# Antibody recognition of regulator of ribonuclease activity B

A tryptophan on a β-strand, with acidic residues and a helix nearby, marks the site studied here on regulator of ribonuclease activity B from Humibacillus xanthopallidus. The binder is an antibody Fv. All structures and outcomes are computational predictions, unconfirmed by experiment.

Target sequence: MDAEHLLVFPDREAAELVAEQLEAAGLEGVRVVREALAGEDDSEAHEWAVHVRTPDEPAYAVEFLAIAERHDGWYDPHPHG

Starting Fv: VH: EVQLVESGGGLVRPGRSLRLSCTVSGFNMSSSVISWVRQAPGKGLEWISFIQSKRYGGTKEYAASVKGRFTISRDDSKNIAYLQMNSLKTEDTAVYYCTRGPKLRIFGLRMMFFDVWGQGTTVTVSS VL: DIQMTQSPSSLSASVGDRVTITCRTSQDSNIRIAWYQQKPGKAPKLLIFDNKYLMTGVPSRFSGSGSGTVFTLTISSLQPEDFAAYYCQQMGPSFLTFGQGTRLEIK

The predicted pose of the binder on its target:
Amino acid sequence: MDAEHLLVFPDREAAELVAEQLEAAGLEGVRVVREALAGEDDSEAHEWAVHVRTPDEPAYAVEFLAIAERHDGWYDPHPHG
Amino acid sequence: EVQLVESGGGLVRPGRSLRLSCTVSGFNMSSSVISWVRQAPGKGLEWISFIQSKRYGGTKEYAASVKGRFTISRDDSKNIAYLQMNSLKTEDTAVYYCTRGPKLRIFGLRMMFFDVWGQGTTVTVSS
Amino acid sequence: DIQMTQSPSSLSASVGDRVTITCRTSQDSNIRIAWYQQKPGKAPKLLIFDNKYLMTGVPSRFSGSGSGTVFTLTISSLQPEDFAAYYCQQMGPSFLTFGQGTRLEIK
Repeated sequence: MDAEHLLVFPDREAAELVAEQLEAAGLEGVRVVREALAGEDDSEAHEWAVHVRTPDEPAYAVEFLAIAERHDGWYDPHPHG
Repeated sequence: EVQLVESGGGLVRPGRSLRLSCTVSGFNMSSSVISWVRQAPGKGLEWISFIQSKRYGGTKEYAASVKGRFTISRDDSKNIAYLQMNSLKTEDTAVYYCTRGPKLRIFGLRMMFFDVWGQGTTVTVSS
Repeated sequence: DIQMTQSPSSLSASVGDRVTITCRTSQDSNIRIAWYQQKPGKAPKLLIFDNKYLMTGVPSRFSGSGSGTVFTLTISSLQPEDFAAYYCQQMGPSFLTFGQGTRLEIK
């Protein structure tokens, strides 16, 4: 059973760097999408979401939380609810 | 290695002030949420305050028990966060922990929890 | 304010026992829970975030579950090093609060 994950970054360069690292690690479904900031009212500020699909294993959530922290980003383990 | 080290605890009389410091290493403090949590002798954990990263507004929040008396601040260039404690009361006697809050969102809502803790510094308020 | 109530407040158990600690919230909304372990004289250690995700290095005998207003921490086969205090913590979306704690003692 696969799980979907979202890592969200303040700039495109961080998102693309993380996406490249996840692809190099062999993860699937990796893509970068531009999004408006959640909970922010700043039209100049956009977030860059990295989507990734993994087996449904709890260790991925901890790994992605750490990756987001290192790159000044946020992790969402429930992007679809 | 990720570390937070608290300092500045001690014995003070009621009504006096004390400033705690939290020195961080091994991570980028400027992008992190820093919090203070305390534990009175023999009691449970009580969240006191957090300060958001500058990127996300530097917002400060306080527990009702300390609001108006305590002030949290940060100096990212020195990798230090502070807790200024004014008008200390005997019920402020506790071990004070500095903590890091990872950045987690669920449905756009920012979550707060504490993945790295310092060793704590003891504040004793007694006459 | 969301209040977090843990049960039991204290518990005696033997090595090898299955132990369950419960955390109940005062409101039925999108509550997410973190769990902490604290050994005497030490800082708390984060075990679980978002109800069920084990932090790196936490033994697999620990698990978290629950939704709505009731959340559990389970230790499937208690080990000597597991005798500690355990705290649940509401992560969001409301005020930050900890449960009052559960003290797990050796029988």

H: and L: denote the heavy and light chains, numbered sequentially, and unprefixed residues belong to the target. Initially, CDR-H3 lies along Trp74 and Tyr75, while the light chain meets the helix bearing Ala61, Val62 and Leu65. Each mutant is made from the running best and replaces it only if predicted to be better.

## Mutant 1

Our model suggests that H:S31H, H:Y56V, H:K103R and L:F49L together severely hinder recognition. In the parent, H:Ser31 (CDR-H1) touches Asp72, H:Tyr56 (CDR-H2) hydrogen-bonds to Trp74, H:Lys103 (CDR-H3) pairs with Asp72, and framework L:Phe49 covers the helix. Removing aromatic surface may be costly, but the mutant has no reliable pose to inspect.

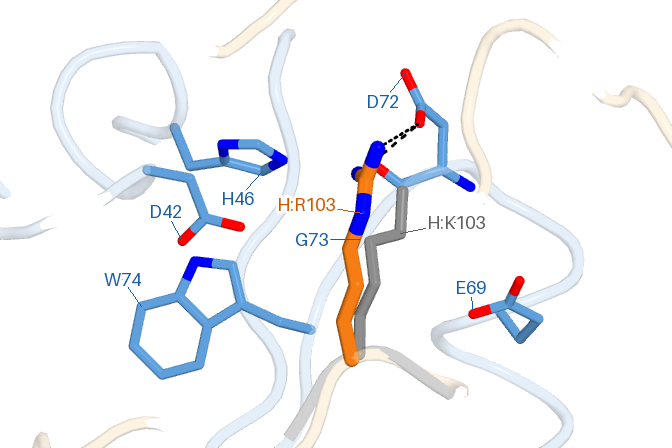
H:K103R near Glu69, Asp72 and Trp74, with the old side chain gray, the new one orange and target residues blue. Only one of the repeated predictions is pictured each time, with dashes for its possible hydrogen bonds; a bond that most other predictions lack is treated as absent in the text.

## Mutant 2

Benchmarked against the running best, the H:S31E, H:L104P, H:R105G, H:F113L variant ranks far lower for predicted binding. Its placement is uncertain. The mutations put an acid beside Asp72, remove the salt bridge from H:Arg105 to Glu47, and alter CDR-H3 packing on Leu65. Proline and glycine could also unsettle the loop's backbone pairing with Tyr75.

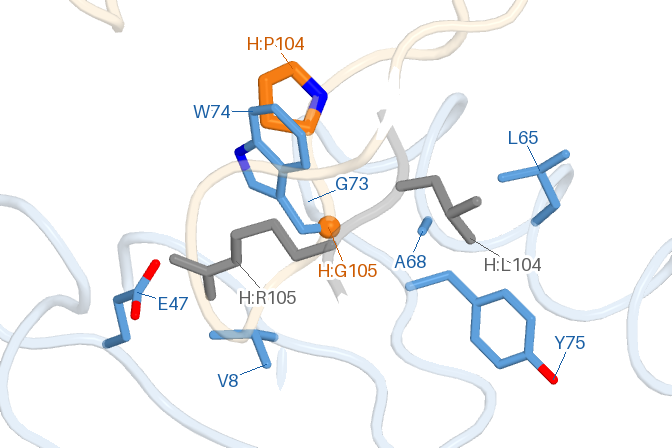
H:R105G and H:L104P, overlaid on the earlier pose, near Glu47, Leu65, Trp74 and Tyr75.

## Mutant 3

In the H:L104R, L:F49W variant, predicted recognition is much poorer than in the running best. H:Leu104 ordinarily rests on Leu65, Tyr75 and Pro77, and L:Phe49 on Ala61, Val62 and Leu65. This largely nonpolar patch may reject a charge or a larger ring, though no dependable complex emerges to distinguish these explanations.

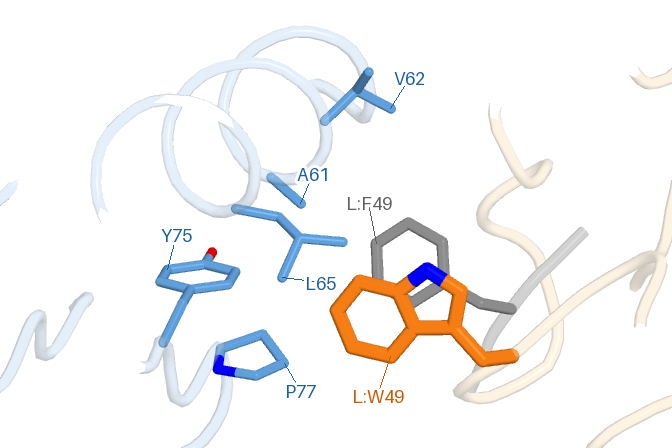
L:F49W near Ala61, Val62 and Leu65.

## Mutant 4

Our model suggests that combining H:R55S and H:R105H greatly hinders recognition. H:Arg55 in CDR-H2 had touched Pro10, while H:Arg105 lay against Trp74 and reached Glu47. The model cannot place the mutant convincingly. Histidine, shorter and mostly neutral, is plausibly a poor substitute for arginine here.

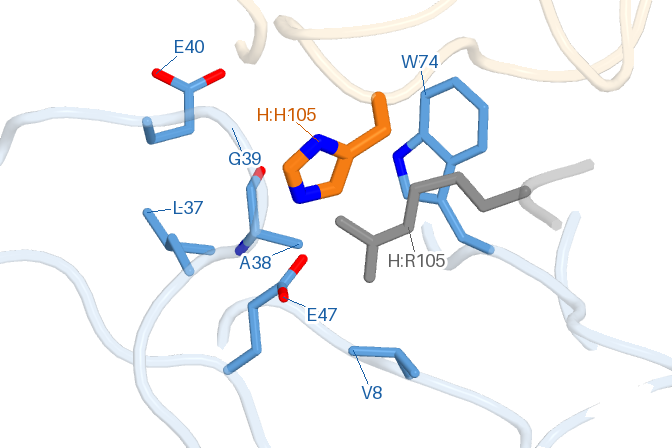
H:R105H, overlaid on the earlier pose, near Glu47 and Trp74.

## Mutant 5

Benchmarked against the running best, the H:V33T, H:R55N variant ranks higher for predicted binding. H:Asn55 keeps the Pro10 contact and adds a hydrogen bond to Asp72, which H:Ser53 and H:Tyr56 now also engage. H:Leu104 slips off Leu65. The polar network may explain the gain, although CDR-H1 position 33, without steady contact before or after, could act indirectly. Both mutations carry forward.

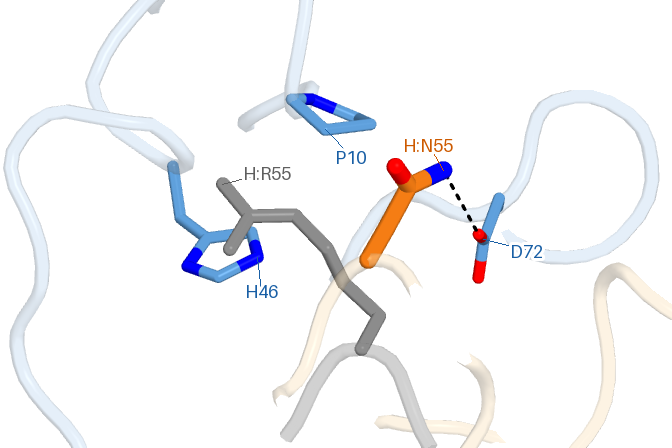
H:R55N near Pro10 and Asp72.

## Mutant 6

In the H:S31L, H:Y56V, H:P102F, H:I106W variant, predicted recognition falls far below that of the running best. Valine cannot reproduce the hydrogen bond from H:Tyr56 to the Asp72 backbone. The other mutations add bulk where the parent touches Asp72, Leu65 and His78, respectively. Crowding is possible, but no trustworthy pose supports that reading.

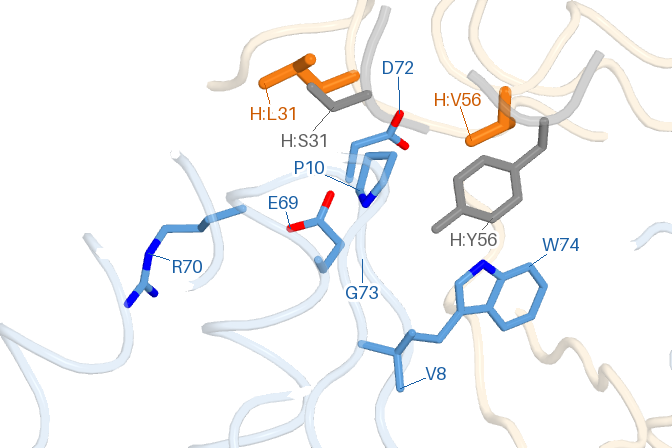
H:Y56V and H:S31L near Pro10, Asp72 and Trp74.

## Mutant 7

Our model suggests that H:R105E alone strongly hinders recognition. Arginine packs against Trp74 and pairs its backbone with Tyr75, whereas glutamate makes no lasting contact and the antibody adopts a different pose. A carboxylate probably suits neither the indole ring nor the acidic surroundings.

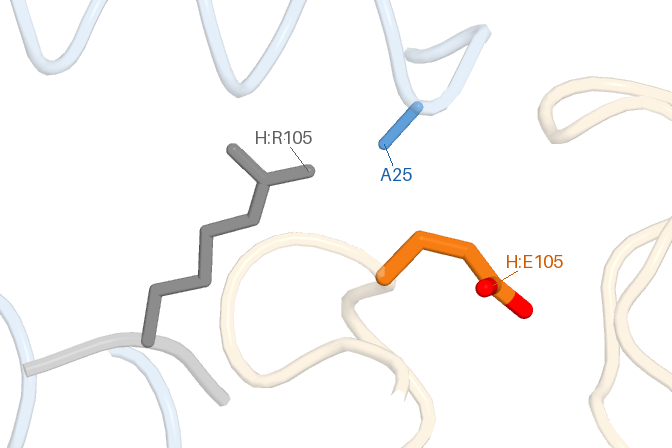
H:R105E near Ala25, with the old binder overlaid on the new pose.

## Mutant 8

Benchmarked against the running best, the H:S53Y, H:N55S, H:L104Y, L:F49R variant ranks far lower for predicted binding. The first two mutations replace hydrogen-bond partners of Asp72, the third enlarges a residue against Tyr75 and Pro77, and the last brings charge to the nonpolar helix face. Any could contribute, and the geometry remains unresolved.

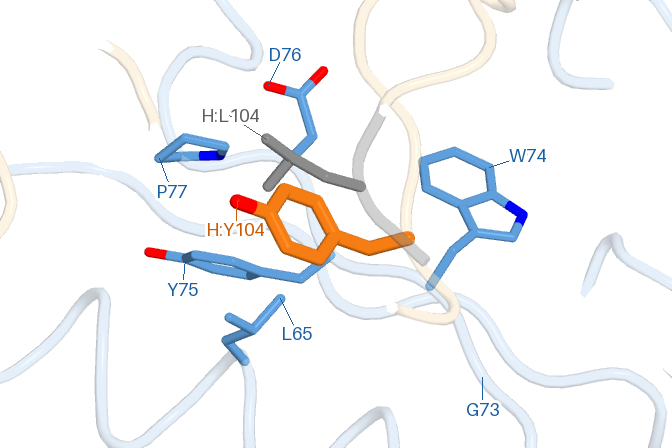
H:L104Y, overlaid on the earlier pose, near Leu65, Tyr75 and Pro77.

## Mutant 9

In the H:S32A, H:P102L, L:S29D, L:P93I variant, predicted recognition roughly equals that of the running best. H:Leu102 extends proline's contact with Leu65 to Glu69, and H:Arg100 takes over the Glu69 salt bridge from H:Lys103. H:Tyr56 gains a hydrogen bond to Trp74, but H:Ala32 forfeits serine's bond to Glu69. L:Asp29 (CDR-L1) makes no steady contact, and L:Ile93 (CDR-L3) only grazes Trp74. Gains and losses may cancel, and none of the mutations is retained.

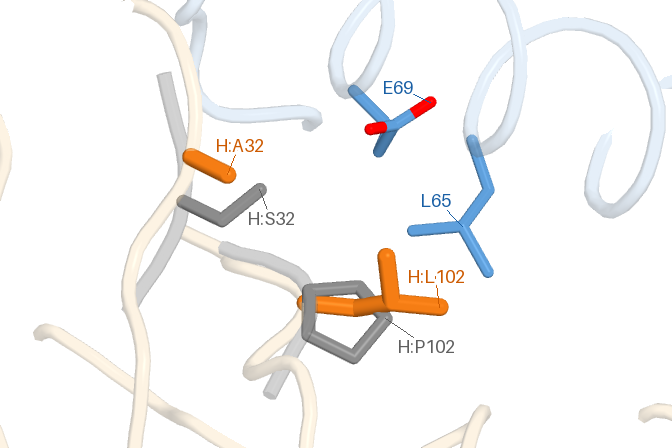
H:P102L and H:S32A near Leu65 and Glu69.

## Mutant 10

Our model suggests that H:R105K with L:F49R sharply hinders recognition. No credible complex forms. Lysine keeps the charge but lacks arginine's flat guanidinium group, which can favor packing on tryptophan. However, replacing the L:Phe49 ring on the helix with a charge could explain the loss by itself.

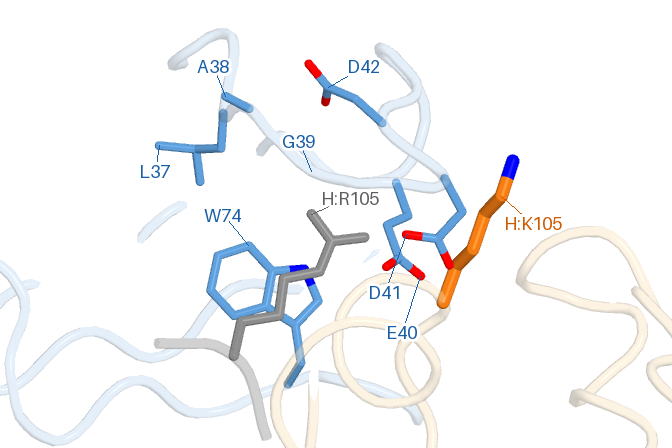
H:R105K, overlaid on the earlier pose, near Glu40, Asp42 and Trp74.

## Mutant 11

Benchmarked against the running best, the H:N28T, H:Q52F, H:P102L, L:S29N variant ranks higher for predicted binding. H:Phe52 in CDR-H2 packs on Trp74, where glutamine had no steady contact. As in mutant 9, H:Leu102 spans Leu65 and Glu69, H:Arg100 pairs with Glu69, and H:Tyr56 bonds to Trp74, but here H:Ser32 is preserved. H:Thr28 and L:Asn29, like their predecessors, do not engage the target. The added aromatic contact is a plausible, unisolated cause. All four mutations carry forward.

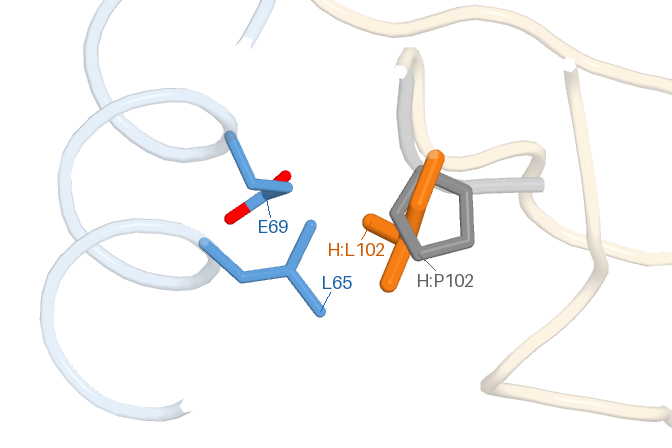
H:P102L near Leu65 and Glu69.

## Mutant 12

In the H:Y56N, H:R100N, H:R110Y, L:L54V variant, predicted recognition is poorer than in the running best. H:Asn56 still hydrogen-bonds to Asp72 and Trp74 but leaves Pro10, and H:Asn100 loses the Glu69 salt bridge. H:Lys103 shifts to Glu69, abandoning Asp72 and its backbone bond to Tyr75, which may account for the decline. H:Tyr110 in CDR-H3 keeps arginine's Trp74 contact, and position 54 in CDR-L2 still only brushes Val62.

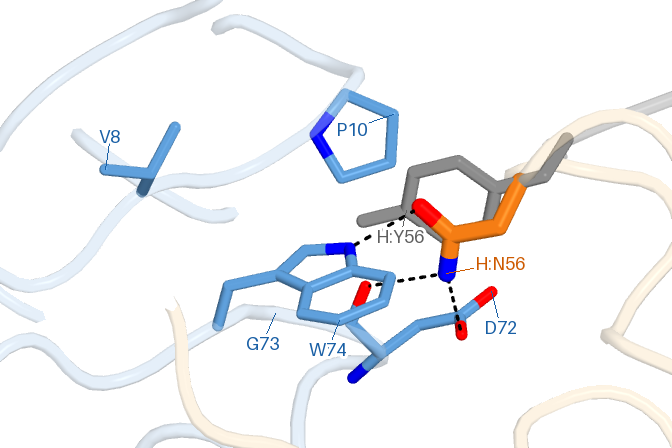
H:Y56N near Pro10, Asp72 and Trp74.

## Mutant 13

Our model suggests that H:N55R has little effect on recognition. The restored arginine keeps Pro10 and trades the Asp72 hydrogen bond for a salt bridge to Asp11, while L:Tyr53 loses Pro77. Either polar partnership seems adequate here, which cautions against crediting asparagine alone for mutant 5. H:Asn55 stays.

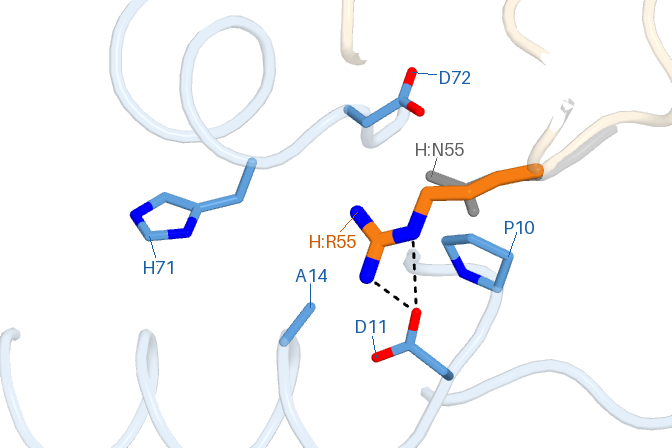
H:N55R near Pro10, Asp11 and Asp72.

## Mutant 14

Benchmarked against the running best, the H:S53K, H:I106K, H:F107N, L:Y53D variant ranks far lower for predicted binding. In the parent, H:Ser53 bonds to Asp72, H:Ile106 skims Asp76 to His78, H:Phe107 touches Gly81, and L:Tyr53 (CDR-L2) covers Pro58, Ala61, Pro77 and His78. Exchanging so much packing surface for polar groups probably hurts, though the pose is too uncertain to tell.

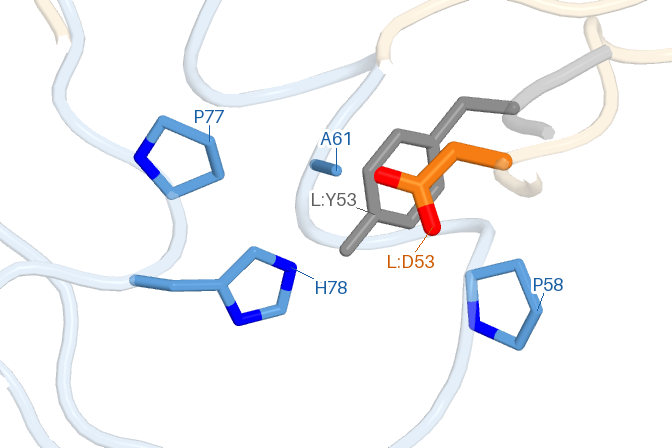
L:Y53D near Pro58, Ala61, Pro77 and His78.

## Mutant 15

In the H:F113V variant, predicted recognition is improved over the running best. Valine gives up phenylalanine's contact with Leu65, and L:Met55 also leaves that residue. In exchange, H:Leu104 returns to Leu65 and H:Ile106 settles onto Pro77 and His78. The smaller side chain apparently lets CDR-H3 seat better, so removing a contact can help its neighbors. The mutation carries forward.

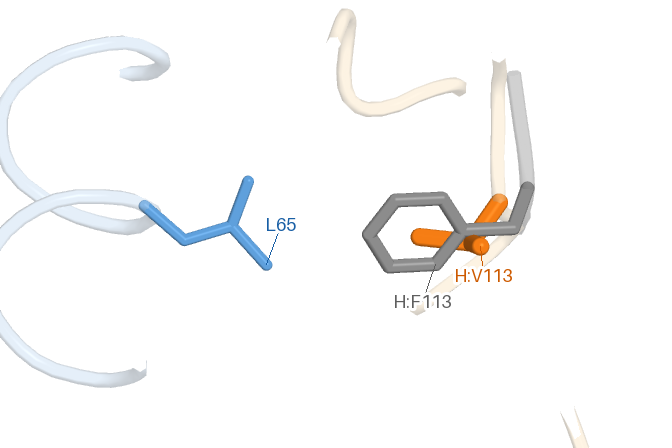
H:F113V near Leu65.

## Mutant 16

Our model suggests that H:K103T severely hinders recognition. Threonine preserves the Trp74 packing and the backbone bond to Tyr75 but cannot form the salt bridge to Asp72. Nearby, H:Leu104 gains Pro77 and H:Ile106 loses His78. Since this mutation stands alone, the lost charge pairing is the likeliest explanation.

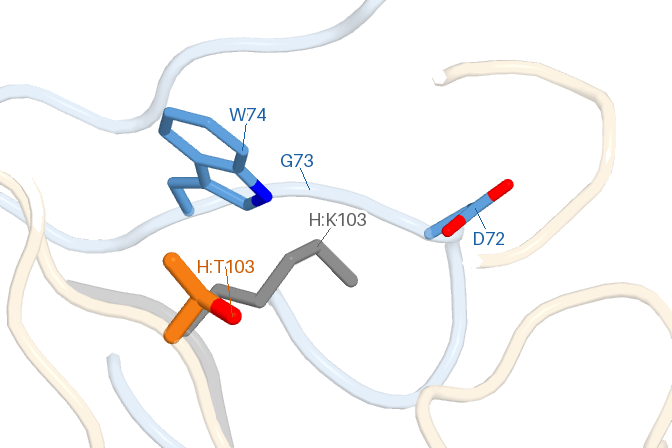
H:K103T near Asp72, Gly73 and Trp74.

## Mutant 17

Benchmarked against the running best, the H:L102A variant ranks about equally for predicted binding. Alanine still touches Leu65 and Glu69, so leucine's extra length appears dispensable. H:Asp115 comes close to the like-charged Glu69 without an evident net penalty. H:Leu102 stays.

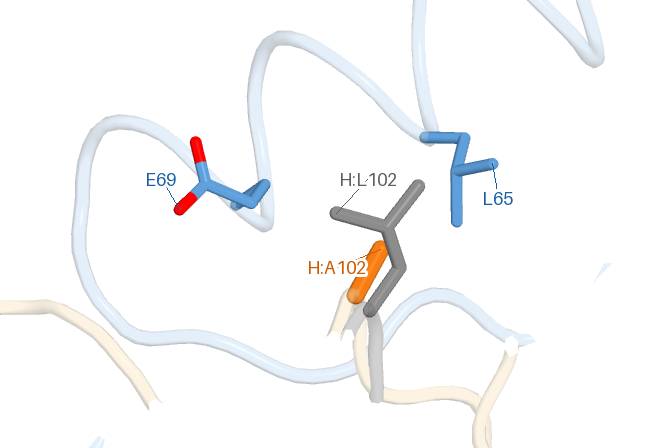
H:L102A near Leu65 and Glu69.

## Mutant 18

In the H:F52P, H:L104Y variant, predicted recognition is much poorer than in the running best. Proline loses phenylalanine's contact with Trp74, and tyrosine lies on Tyr75 and Pro77 in place of Leu65. H:Arg105 leaves Trp74 and pairs with Asp76, H:Ile106 loses Pro77, and L:Arg32 loses its hydrogen bond to His78. Uncovering Trp74 and displacing the loop may both contribute.

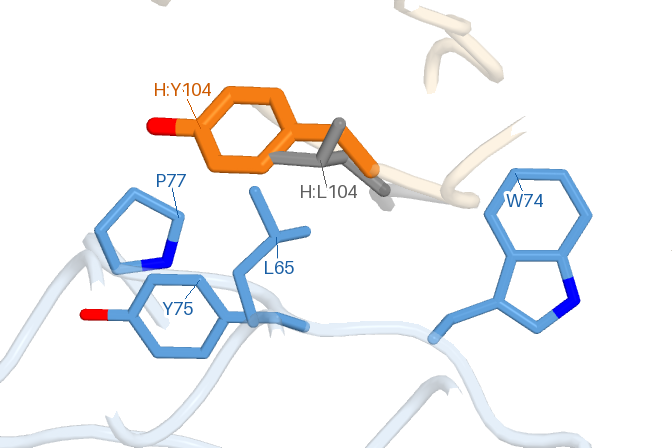
H:L104Y near Leu65, Trp74, Tyr75 and Pro77.

## The resulting design

Mutant 15 is the overall best, with a confidently modelled interface and far better predicted binding than the start. It carries H:N28T, H:V33T, H:Q52F, H:R55N, H:P102L, H:F113V and L:S29N.

Final Fv: VH: EVQLVESGGGLVRPGRSLRLSCTVSGFTMSSSTISWVRQAPGKGLEWISFIFSKNYGGTKEYAASVKGRFTISRDDSKNIAYLQMNSLKTEDTAVYYCTRGLKLRIFGLRMMVFDVWGQGTTVTVSS VL: DIQMTQSPSSLSASVGDRVTITCRTSQDNNIRIAWYQQKPGKAPKLLIFDNKYLMTGVPSRFSGSGSGTVFTLTISSLQPEDFAAYYCQQMGPSFLTFGQGTRLEIK

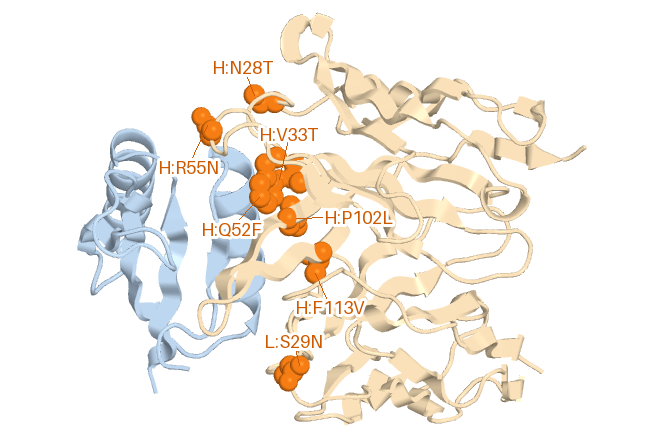
The final complex, with the target pale blue, the binder pale orange and side chains that differ from the start as orange spheres.

## What the target wants

The predictions favor a CDR-H3 whose backbone pairs with Tyr75, with H:Lys103 reaching Asp72 and H:Arg105 lying against Trp74 and pairing with Glu47. Single mutations support these two side chains most directly. The preferred models also surround Trp74 with aromatic H:Phe52 and H:Tyr56, and offer Glu69 and Asp72 basic or hydrogen-bonding partners such as H:Arg100, H:Ser32 and H:Ser53.

The helix face and Pro77 appear to suit nonpolar packing from H:Leu104, H:Ile106, L:Phe49 and L:Tyr53, helped by a compact valine at H:113. There is latitude at H:55 for asparagine or arginine, and at H:102 for leucine or alanine.

The predictions disfavor threonine at H:103 and charge reversal at H:105. Less certainly, because these changes come only in combination, they argue against removing the aromatic rings around Trp74, enlarging H:Leu104, or placing charges on the nonpolar helix face.